# Substitutions in an antibody Fv directed at ribosomal protein uS8

The target is small ribosomal subunit protein uS8 from *Brucella canis*.

Target sequence: MSVSDPLGDMLTRIRNAVGRKKTKVSTPASKLRARVLDVLQAEGYIRGYTQSEFENGKAEIEIELKYYEGVPVIREITRVSKPGRRVYVSVKSIPQVANGLGISILSTPKGVMADHEAREQNVGGELLCRIF

Starting Fv, with the heavy chain (HC) and light chain (LC) each numbered sequentially: VH: QVQLQQSGPRLVRPSQTLSLTCAISGDSISNSDYTWSWIRQSPSRGLEWLGRTKILSRQINDYAVSVKSRITVNPDTSRNQFTLQLNSVTPEDTALYYCARAPNLPVPYGNLFEYWGQGTLVTVSS VL: QSALTQPASVSGSPGQSITISCTGTSSDIGGGFPVSWYQQHPDKAPKVLLYENSKRASGVSSRFSGSKSGNTASLTISGLQAEDQADYHCSSYASNGRVVFGGGTKLTVL

All structures and binding effects described here are computed predictions rather than measurements.

## HC serine 57 to threonine

HC Ser57, in CDR-H2, only grazes target Asp38 and Gln41. With threonine here, computed binding is essentially unchanged, and the starting design is retained. The new side chain hydrogen bonds to target Asp38 and rests against Tyr49, while HC Pro108 loses contact with target Phe132. These gains and losses may offset each other.

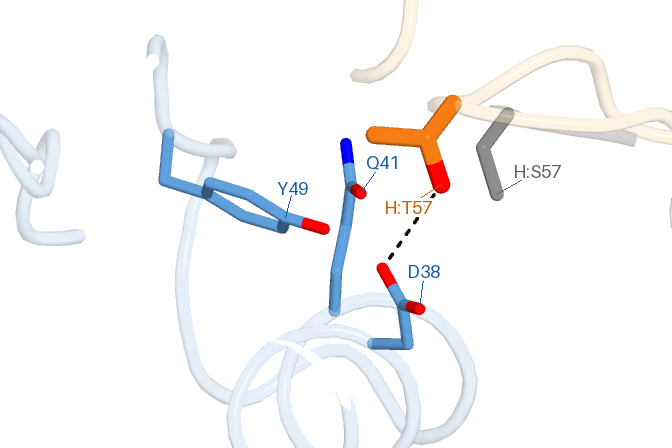
HC serine 57 to threonine, with the old side chain in gray, the new one in orange, and target Asp38, Gln41 and Tyr49 in blue. These views use one predicted model apiece and draw its polar contacts as dashes; the text counts only contacts that most of the models share.

## HC lysine 54 to tryptophan

HC Lys54, in CDR-H2, donates a hydrogen bond to the backbone of target Ala42. The tryptophan mutant is predicted to bind worse and is set aside. Its ring lies against Ala42 without the hydrogen bond, and HC Pro108 parts from target Leu101 and Phe132. A bulky ring probably replaces the slender, flexible donor poorly and disturbs the seating of CDR-H3.

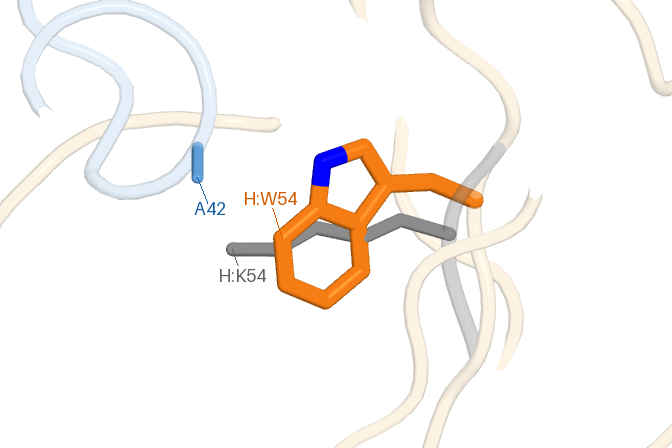
HC lysine 54 to tryptophan, beside target Ala42.

## HC leucine 105 to methionine

HC Leu105, in CDR-H3, sits against target Tyr68. Computed binding goes up with methionine, and this mutant becomes the best design so far. HC Met105 reaches target Lys66 as well as Tyr68. Nearby, LC Glu52 gains a hydrogen bond to target Tyr68 and no longer lies close to the like charge of Glu69. The longer, unbranched side chain may fit better, although the light-chain adjustment could also contribute.

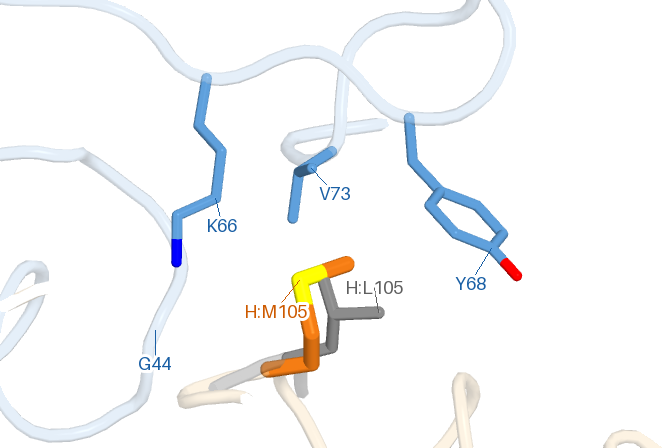
HC leucine 105 to methionine, with target Gly44, Lys66, Tyr68 and Val73.

## HC valine 107 to lysine

HC Val107, in CDR-H3, makes only glancing contact with target Gly100 and Leu101. Lysine leaves the modelled interaction about as strong as before and is not adopted here. It hydrogen bonds to the backbone of target Gly100, and HC Arg58 pairs with target Glu117. The cost of removing water from these charged groups may cancel the benefit.

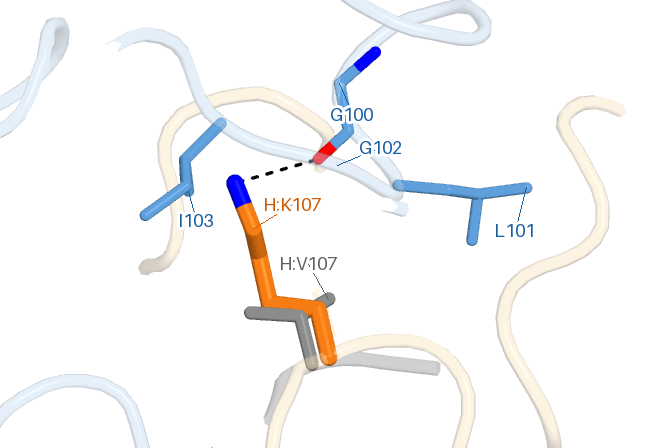
HC valine 107 to lysine, near target Gly100, Leu101, Gly102 and Ile103.

## HC serine 30 to threonine, HC valine 107 to lysine and LC arginine 98 to lysine

HC Ser30, in CDR-H1, has no persistent target contact, HC Val107 skims target Gly100 and Leu101, and LC Arg98, in CDR-L3, forms a salt bridge with target Glu120. Together, the substitutions are slightly favored by the calculation, and all are carried forward.

HC Thr30 still lacks a steady partner, LC Lys98 preserves the salt bridge, and HC Lys107 brushes a wider patch that includes target Glu43 and His116. HC Asp62 also comes near the like charge of target Glu120. The contacts do not explain the small gain, and no single substitution can be credited.

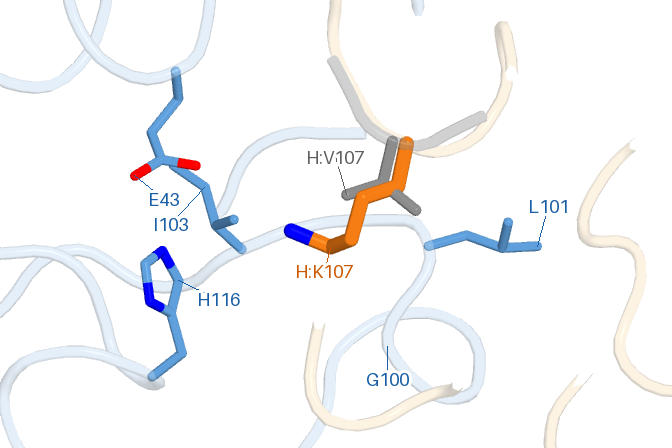
HC valine 107 to lysine in the combined mutant, with target Glu43, Gly100, Leu101, Ile103 and His116.

## HC tyrosine 109 to leucine

HC Tyr109, in CDR-H3, lies against target Tyr68 and Val73. The modelled interaction gets weaker with leucine, so tyrosine stays. HC Leu109 keeps the Tyr68 contact but misses Val73, and HC Met105 loses its own hold on target Tyr68. The aromatic ring probably spans this surface and supports neighboring packing in a way that the shorter side chain cannot.

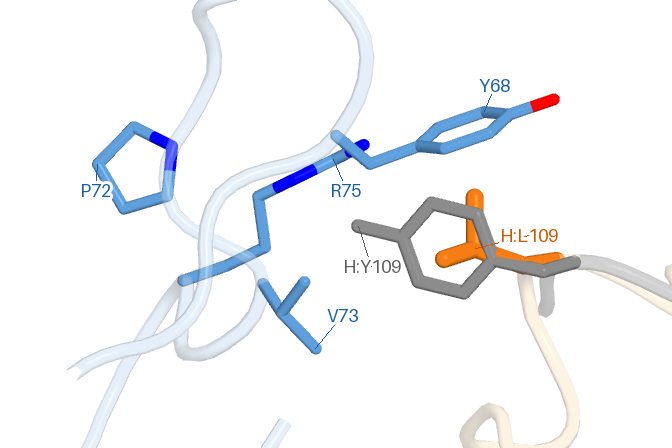
HC tyrosine 109 to leucine, facing target Tyr68, Pro72, Val73 and Arg75.

## HC lysine 107 to proline

HC Lys107 lightly touches target Glu43, Gly100, Leu101, Ile103 and His116. Proline is computed to be roughly neutral, and lysine is kept. The proline ring settles against target Leu101, but HC Pro108 gives up that contact, and HC Asp33 loses its salt bridge with target Arg47. Contacts appear to be redistributed without a net gain.

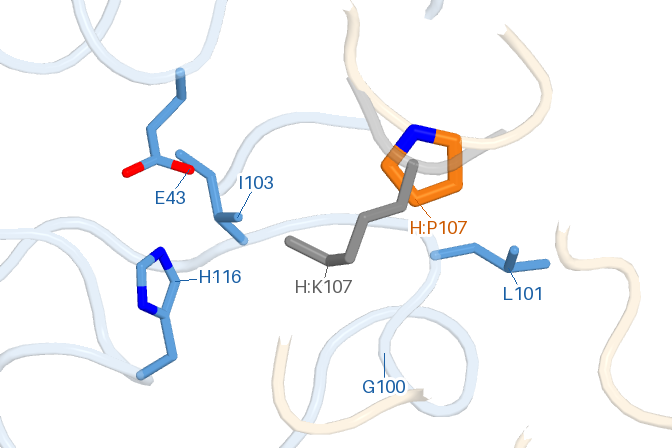
HC lysine 107 to proline, with target Glu43, Gly100, Leu101, Ile103 and His116.

## HC serine 32 to glutamate

HC Ser32, in CDR-H1, is in marginal contact with target Gln41 and Arg47. The glutamate mutant is predicted to bind about equally well and is not taken forward. HC Glu32 stays just as loosely associated and forms no salt bridge with target Arg47. Merely placing an opposite charge nearby seems insufficient.

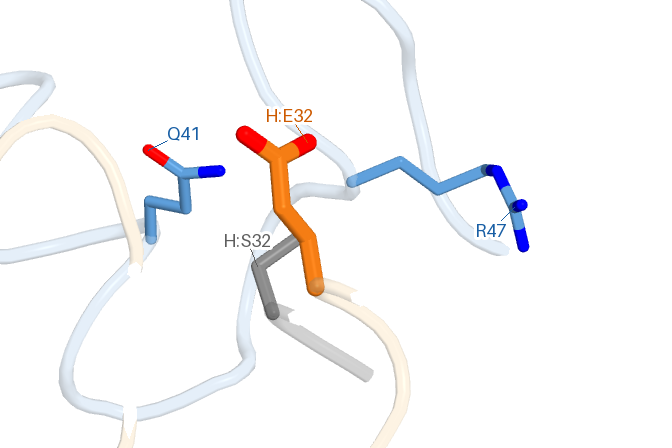
HC serine 32 to glutamate, near target Gln41 and Arg47.

## LC phenylalanine 33 to tyrosine

LC Phe33, in CDR-L1, covers target Gly100 and Leu101. Computed binding goes down with tyrosine, and phenylalanine remains. The ring keeps its packing, and the residue adds hydrogen bonds to the backbone of target Asn99, Gly100 and Leu101. These contacts do not account for the decline, though burying a hydroxyl may carry a cost that its bonds do not repay in this setting.

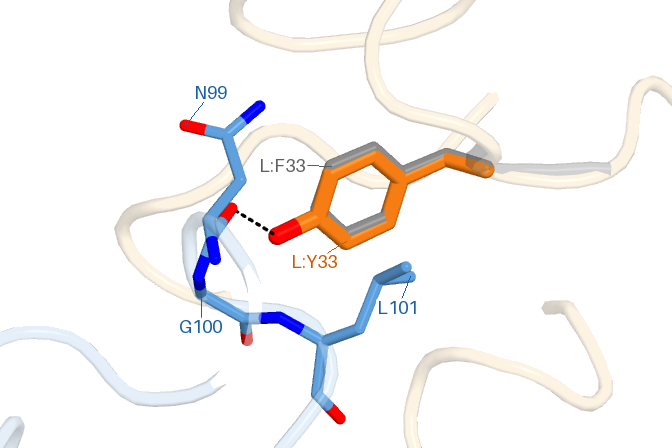
LC phenylalanine 33 to tyrosine, against target Asn99, Gly100 and Leu101.

## HC proline 106 to isoleucine, LC glycine 32 to methionine and LC glutamate 52 to phenylalanine

HC Pro106, in CDR-H3, nestles against target Gly44, Tyr45 and Val73. LC Gly32, in CDR-L1, grazes target Leu101, while LC Glu52, in CDR-L2, both touches and hydrogen bonds to target Tyr68. The combination is strongly disfavored by the calculation and is discarded. No reliable binding arrangement emerges, so new contacts cannot be assigned. Loss of proline's rigidity, added bulk or removal of the hydrogen bond could each be responsible.

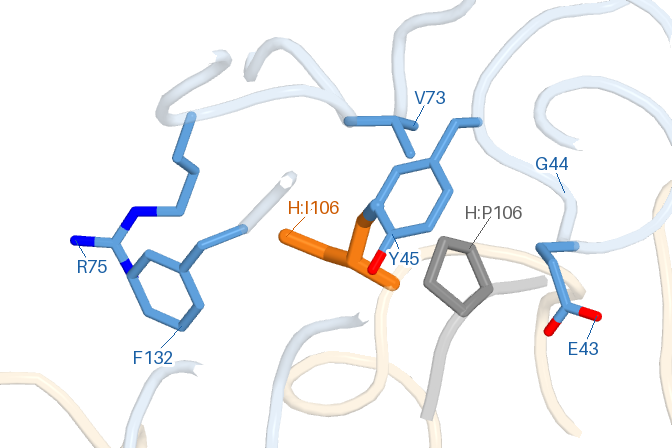
HC proline 106 to isoleucine, with target Glu43, Gly44, Tyr45, Val73, Arg75 and Phe132.

## HC arginine 58 to asparagine

HC Arg58, in CDR-H2, forms a salt bridge with target Glu117. Computed binding holds steady with asparagine, and the best design so far is unchanged. HC Asn58 makes no lasting contact with the target, which suggests that the salt bridge contributes little overall, as is common for ion pairs that compete with water.

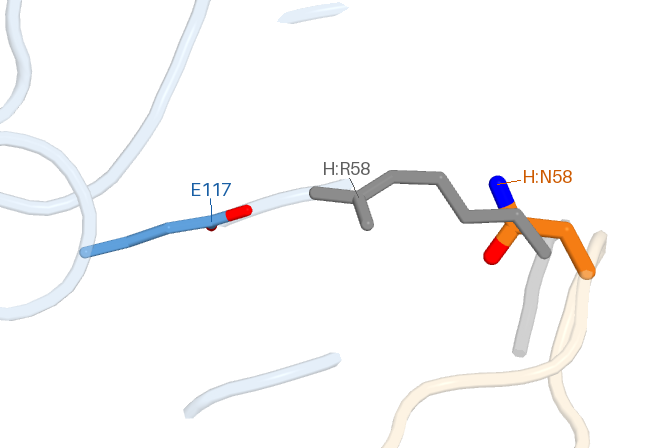
HC arginine 58 to asparagine, shown with target Glu117.

## HC asparagine 104 to tryptophan

HC Asn104, in CDR-H3, hydrogen bonds to the backbone of target Gln41 and Ala42, and its own backbone bonds to target Lys66. The tryptophan mutant is predicted to bind far worse and is dropped. The Fv can no longer be placed on the target with confidence. A compact amide probably anchors the loop here, in a space that cannot accommodate an indole ring.

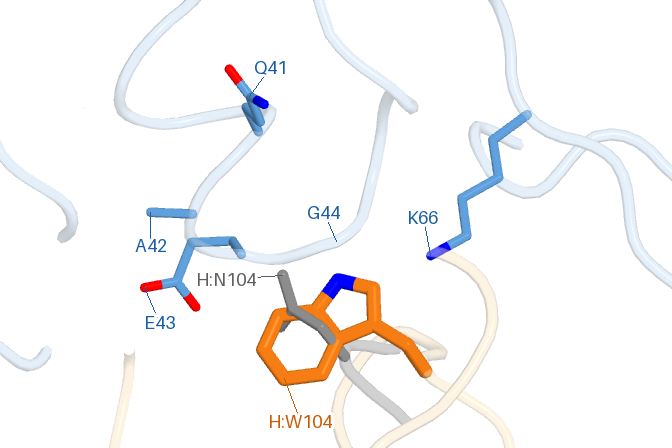
HC asparagine 104 to tryptophan, with target Gln41, Ala42, Glu43, Gly44 and Lys66.

## HC methionine 105 to serine

HC Met105 lies along target Lys66 and Tyr68. With serine, the modelled interaction gets slightly weaker, so methionine is retained. HC Ser105 only brushes target Glu43, and the backbone bond from HC Asn104 to target Lys66 disappears. Serine is probably too short to supply the packing, while a new salt bridge between HC Lys54 and target Glu43 may soften the loss.

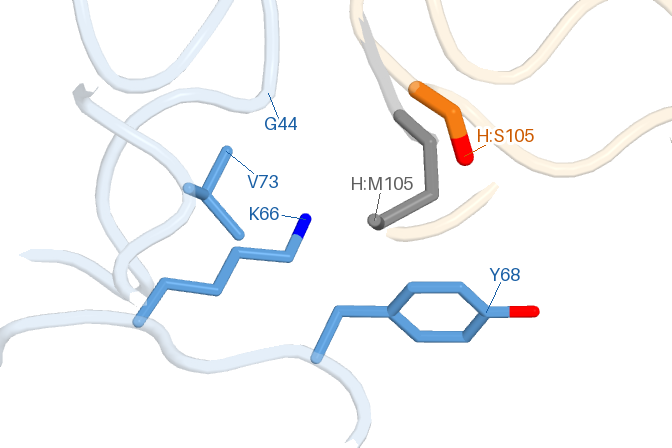
HC methionine 105 to serine, near target Gly44, Lys66, Tyr68 and Val73.

## HC proline 108 to arginine

HC Pro108, in CDR-H3, rests on target Leu101. Arginine is computed to be favorable, and the mutant becomes the best design so far. HC Arg108 keeps the Leu101 contact, extends along target Arg75 and Phe132, and hydrogen bonds to the backbone of target Val73. Its long chain and polar tip apparently outweigh both the nearby positive charge of Arg75 and the loss of packing between HC Tyr109 and target Val73.

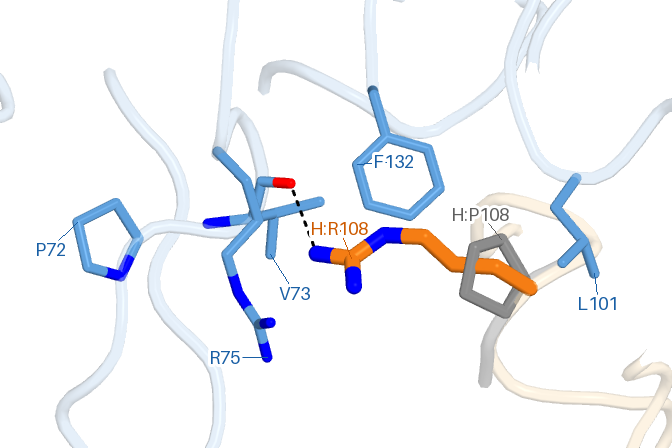
HC proline 108 to arginine, among target Pro72, Val73, Arg75, Leu101 and Phe132.

## HC lysine 54 to asparagine, HC proline 106 to arginine and LC glycine 31 to tyrosine

HC Lys54 bonds to the backbone of target Ala42, and HC Pro106 fits against target Gly44, Tyr45 and Val73. LC Gly31, in CDR-L1, just reaches target Asn99 and Leu101. Computed binding goes down sharply, and none of the substitutions is kept. The modelled complex is too uncertain for its contacts to be interpreted. Both mutants that replace HC Pro106 fare very poorly, which suggests that the proline matters, but neither isolates its effect.

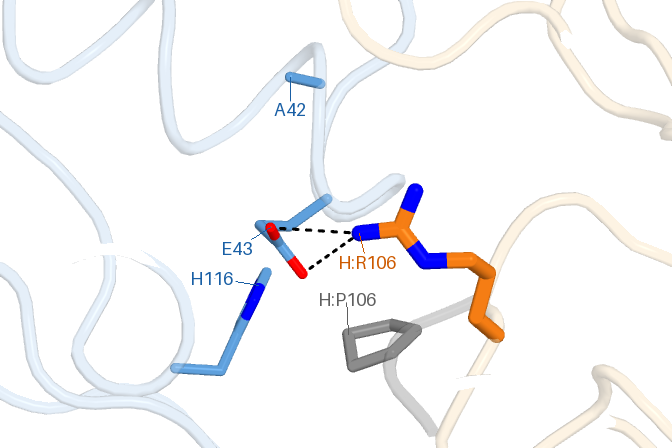
HC proline 106 to arginine, with the previous binder superimposed on the new pose beside target Ala42, Glu43 and His116.

## HC serine 32 to leucine, HC asparagine 104 to tyrosine and HC lysine 107 to serine

HC Ser32 skims target Gln41 and Arg47, and HC Asn104 hydrogen bonds with target Gln41, Ala42 and Lys66. In the best design so far, HC Lys107 forms a salt bridge with target Glu43. The modelled interaction gets much weaker in this mutant, which is not carried forward.

The Fv shifts on the target. The HC Leu32 backbone now bonds to target Lys66, HC Tyr104 lies against target Glu43 and Gly44 and bonds to the Glu43 backbone, and HC Ser107 meets target Leu101 and Phe132. HC Lys54 loses its bond to target Ala42. A large ring at HC 104 may force the shift, consistent with the tryptophan result, although the other substitutions could share responsibility.

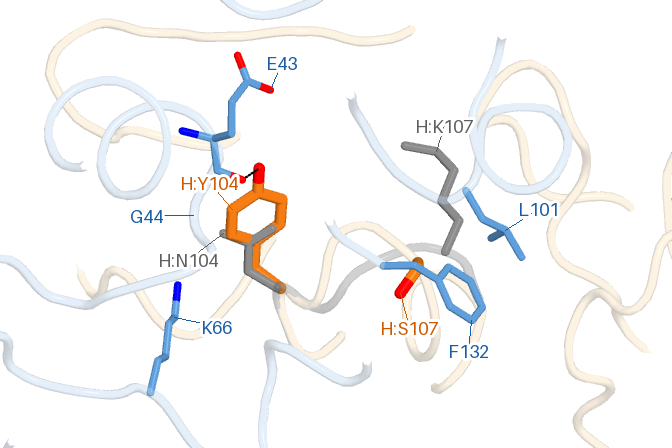
HC asparagine 104 to tyrosine and HC lysine 107 to serine, with the previous binder superimposed on the new pose near target Glu43, Gly44, Lys66, Leu101 and Phe132.

## HC methionine 105 to leucine

HC Met105 contacts target Lys66 and Tyr68, and this substitution restores the starting residue. The calculation shows no clear preference, so methionine stays. HC Leu105 packs only against Tyr68, and LC Glu52 again approaches target Glu69. The earlier contact changes are thus partly reversed without a matching penalty, suggesting that methionine's advantage depends on the surrounding sequence.

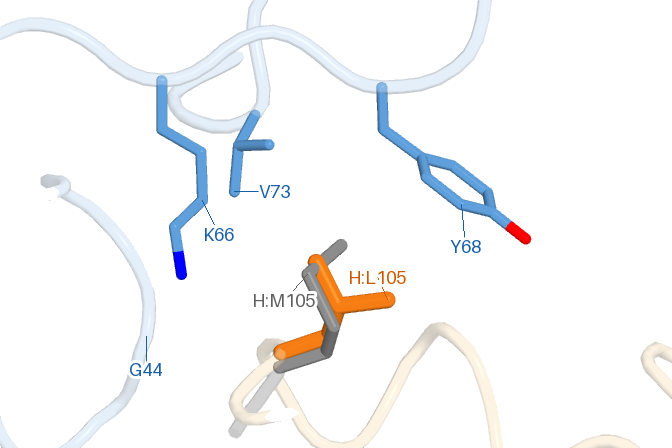
HC methionine 105 to leucine, with target Gly44, Lys66, Tyr68 and Val73.

## LC phenylalanine 33 to tyrosine, with HC Arg108 present

LC Phe33 still lies over target Gly100 and Leu101. In this background, the tyrosine mutant is predicted to bind about as well as the best design so far, and phenylalanine is kept. LC Tyr33 again bonds to the backbone of target Asn99, Gly100 and Leu101, while HC Arg108 loses contact with target Arg75. In neither background do the added hydrogen bonds improve computed binding, perhaps because they at best repay the burial of the hydroxyl.

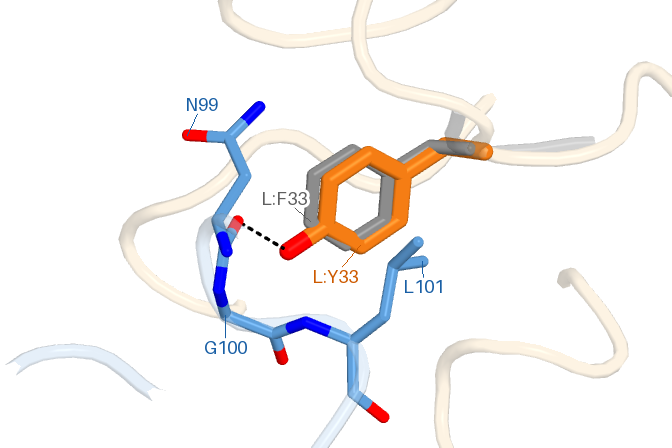
LC phenylalanine 33 to tyrosine, beside target Asn99, Gly100 and Leu101.

## HC lysine 107 to proline, with HC Arg108 present

HC Lys107 is paired with target Glu43 in a salt bridge. Proline again makes little difference to computed binding, and lysine remains. HC Pro107 gives up the salt bridge and only grazes target Gly100 and Leu101. The similar results for valine, lysine and proline suggest that this side chain carries little of the interface.

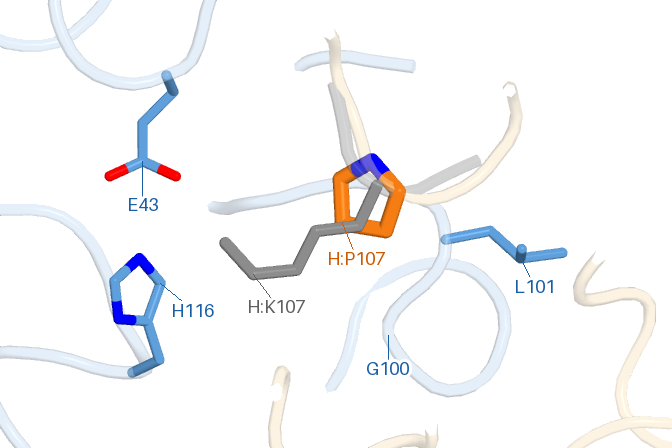
HC lysine 107 to proline, near target Glu43, Gly100, Leu101 and His116.

## The final design and what the predictions favor

The best design overall combines HC serine 30 to threonine, HC leucine 105 to methionine, HC valine 107 to lysine, HC proline 108 to arginine and LC arginine 98 to lysine. It is predicted to bind far better than the starting Fv, and its interface is modelled with confidence.

Final sequences: VH: QVQLQQSGPRLVRPSQTLSLTCAISGDSITNSDYTWSWIRQSPSRGLEWLGRTKILSRQINDYAVSVKSRITVNPDTSRNQFTLQLNSVTPEDTALYYCARAPNMPKRYGNLFEYWGQGTLVTVSS VL: QSALTQPASVSGSPGQSITISCTGTSSDIGGGFPVSWYQQHPDKAPKVLLYENSKRASGVSSRFSGSKSGNTASLTISGLQAEDQADYHCSSYASNGKVVFGGGTKLTVL

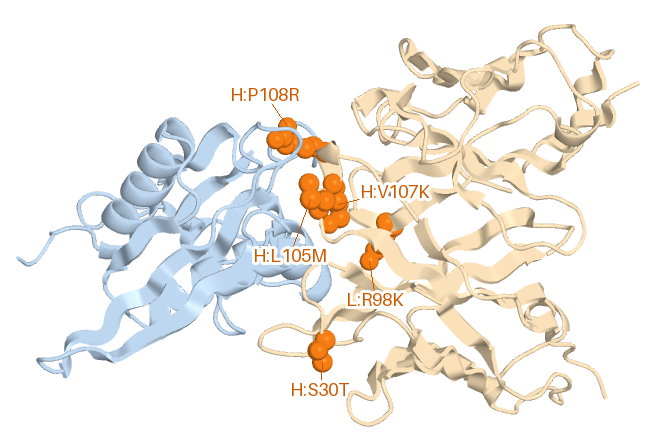
The whole final complex, with the target in pale blue, the binder in pale orange and the side chains that differ from the start as orange spheres.

The predictions favor an interface centered on CDR-H3. At HC 104, a small amide bonds to the backbone of target Gln41 and Ala42. At HC 105, a sizeable hydrophobic side chain covers target Tyr68, with methionine also reaching Lys66 and leucine doing about as well in the final background. Proline at HC 106 fits target Gly44, Tyr45 and Val73, though its importance is inferred only from combined substitutions. Arginine is favored over proline at HC 108, where it joins packing against target Leu101 and Phe132 to a bond with the Val73 backbone. Tyrosine is favored over leucine at HC 109, beside target Tyr68.

Around this core, the calculation prefers the flexible donor lysine to tryptophan at HC 54, and phenylalanine at LC 33 matches or exceeds tyrosine against target Gly100 and Leu101. HC 32, 57, 58 and 107 tolerate the single substitutions tried, even those that remove salt bridges. The predictions argue against large aromatic residues at HC 54 or 104, against trimming HC 105 to serine or HC 109 to leucine, and against assuming that an extra hydrogen bond or a nearby opposite charge will improve a design.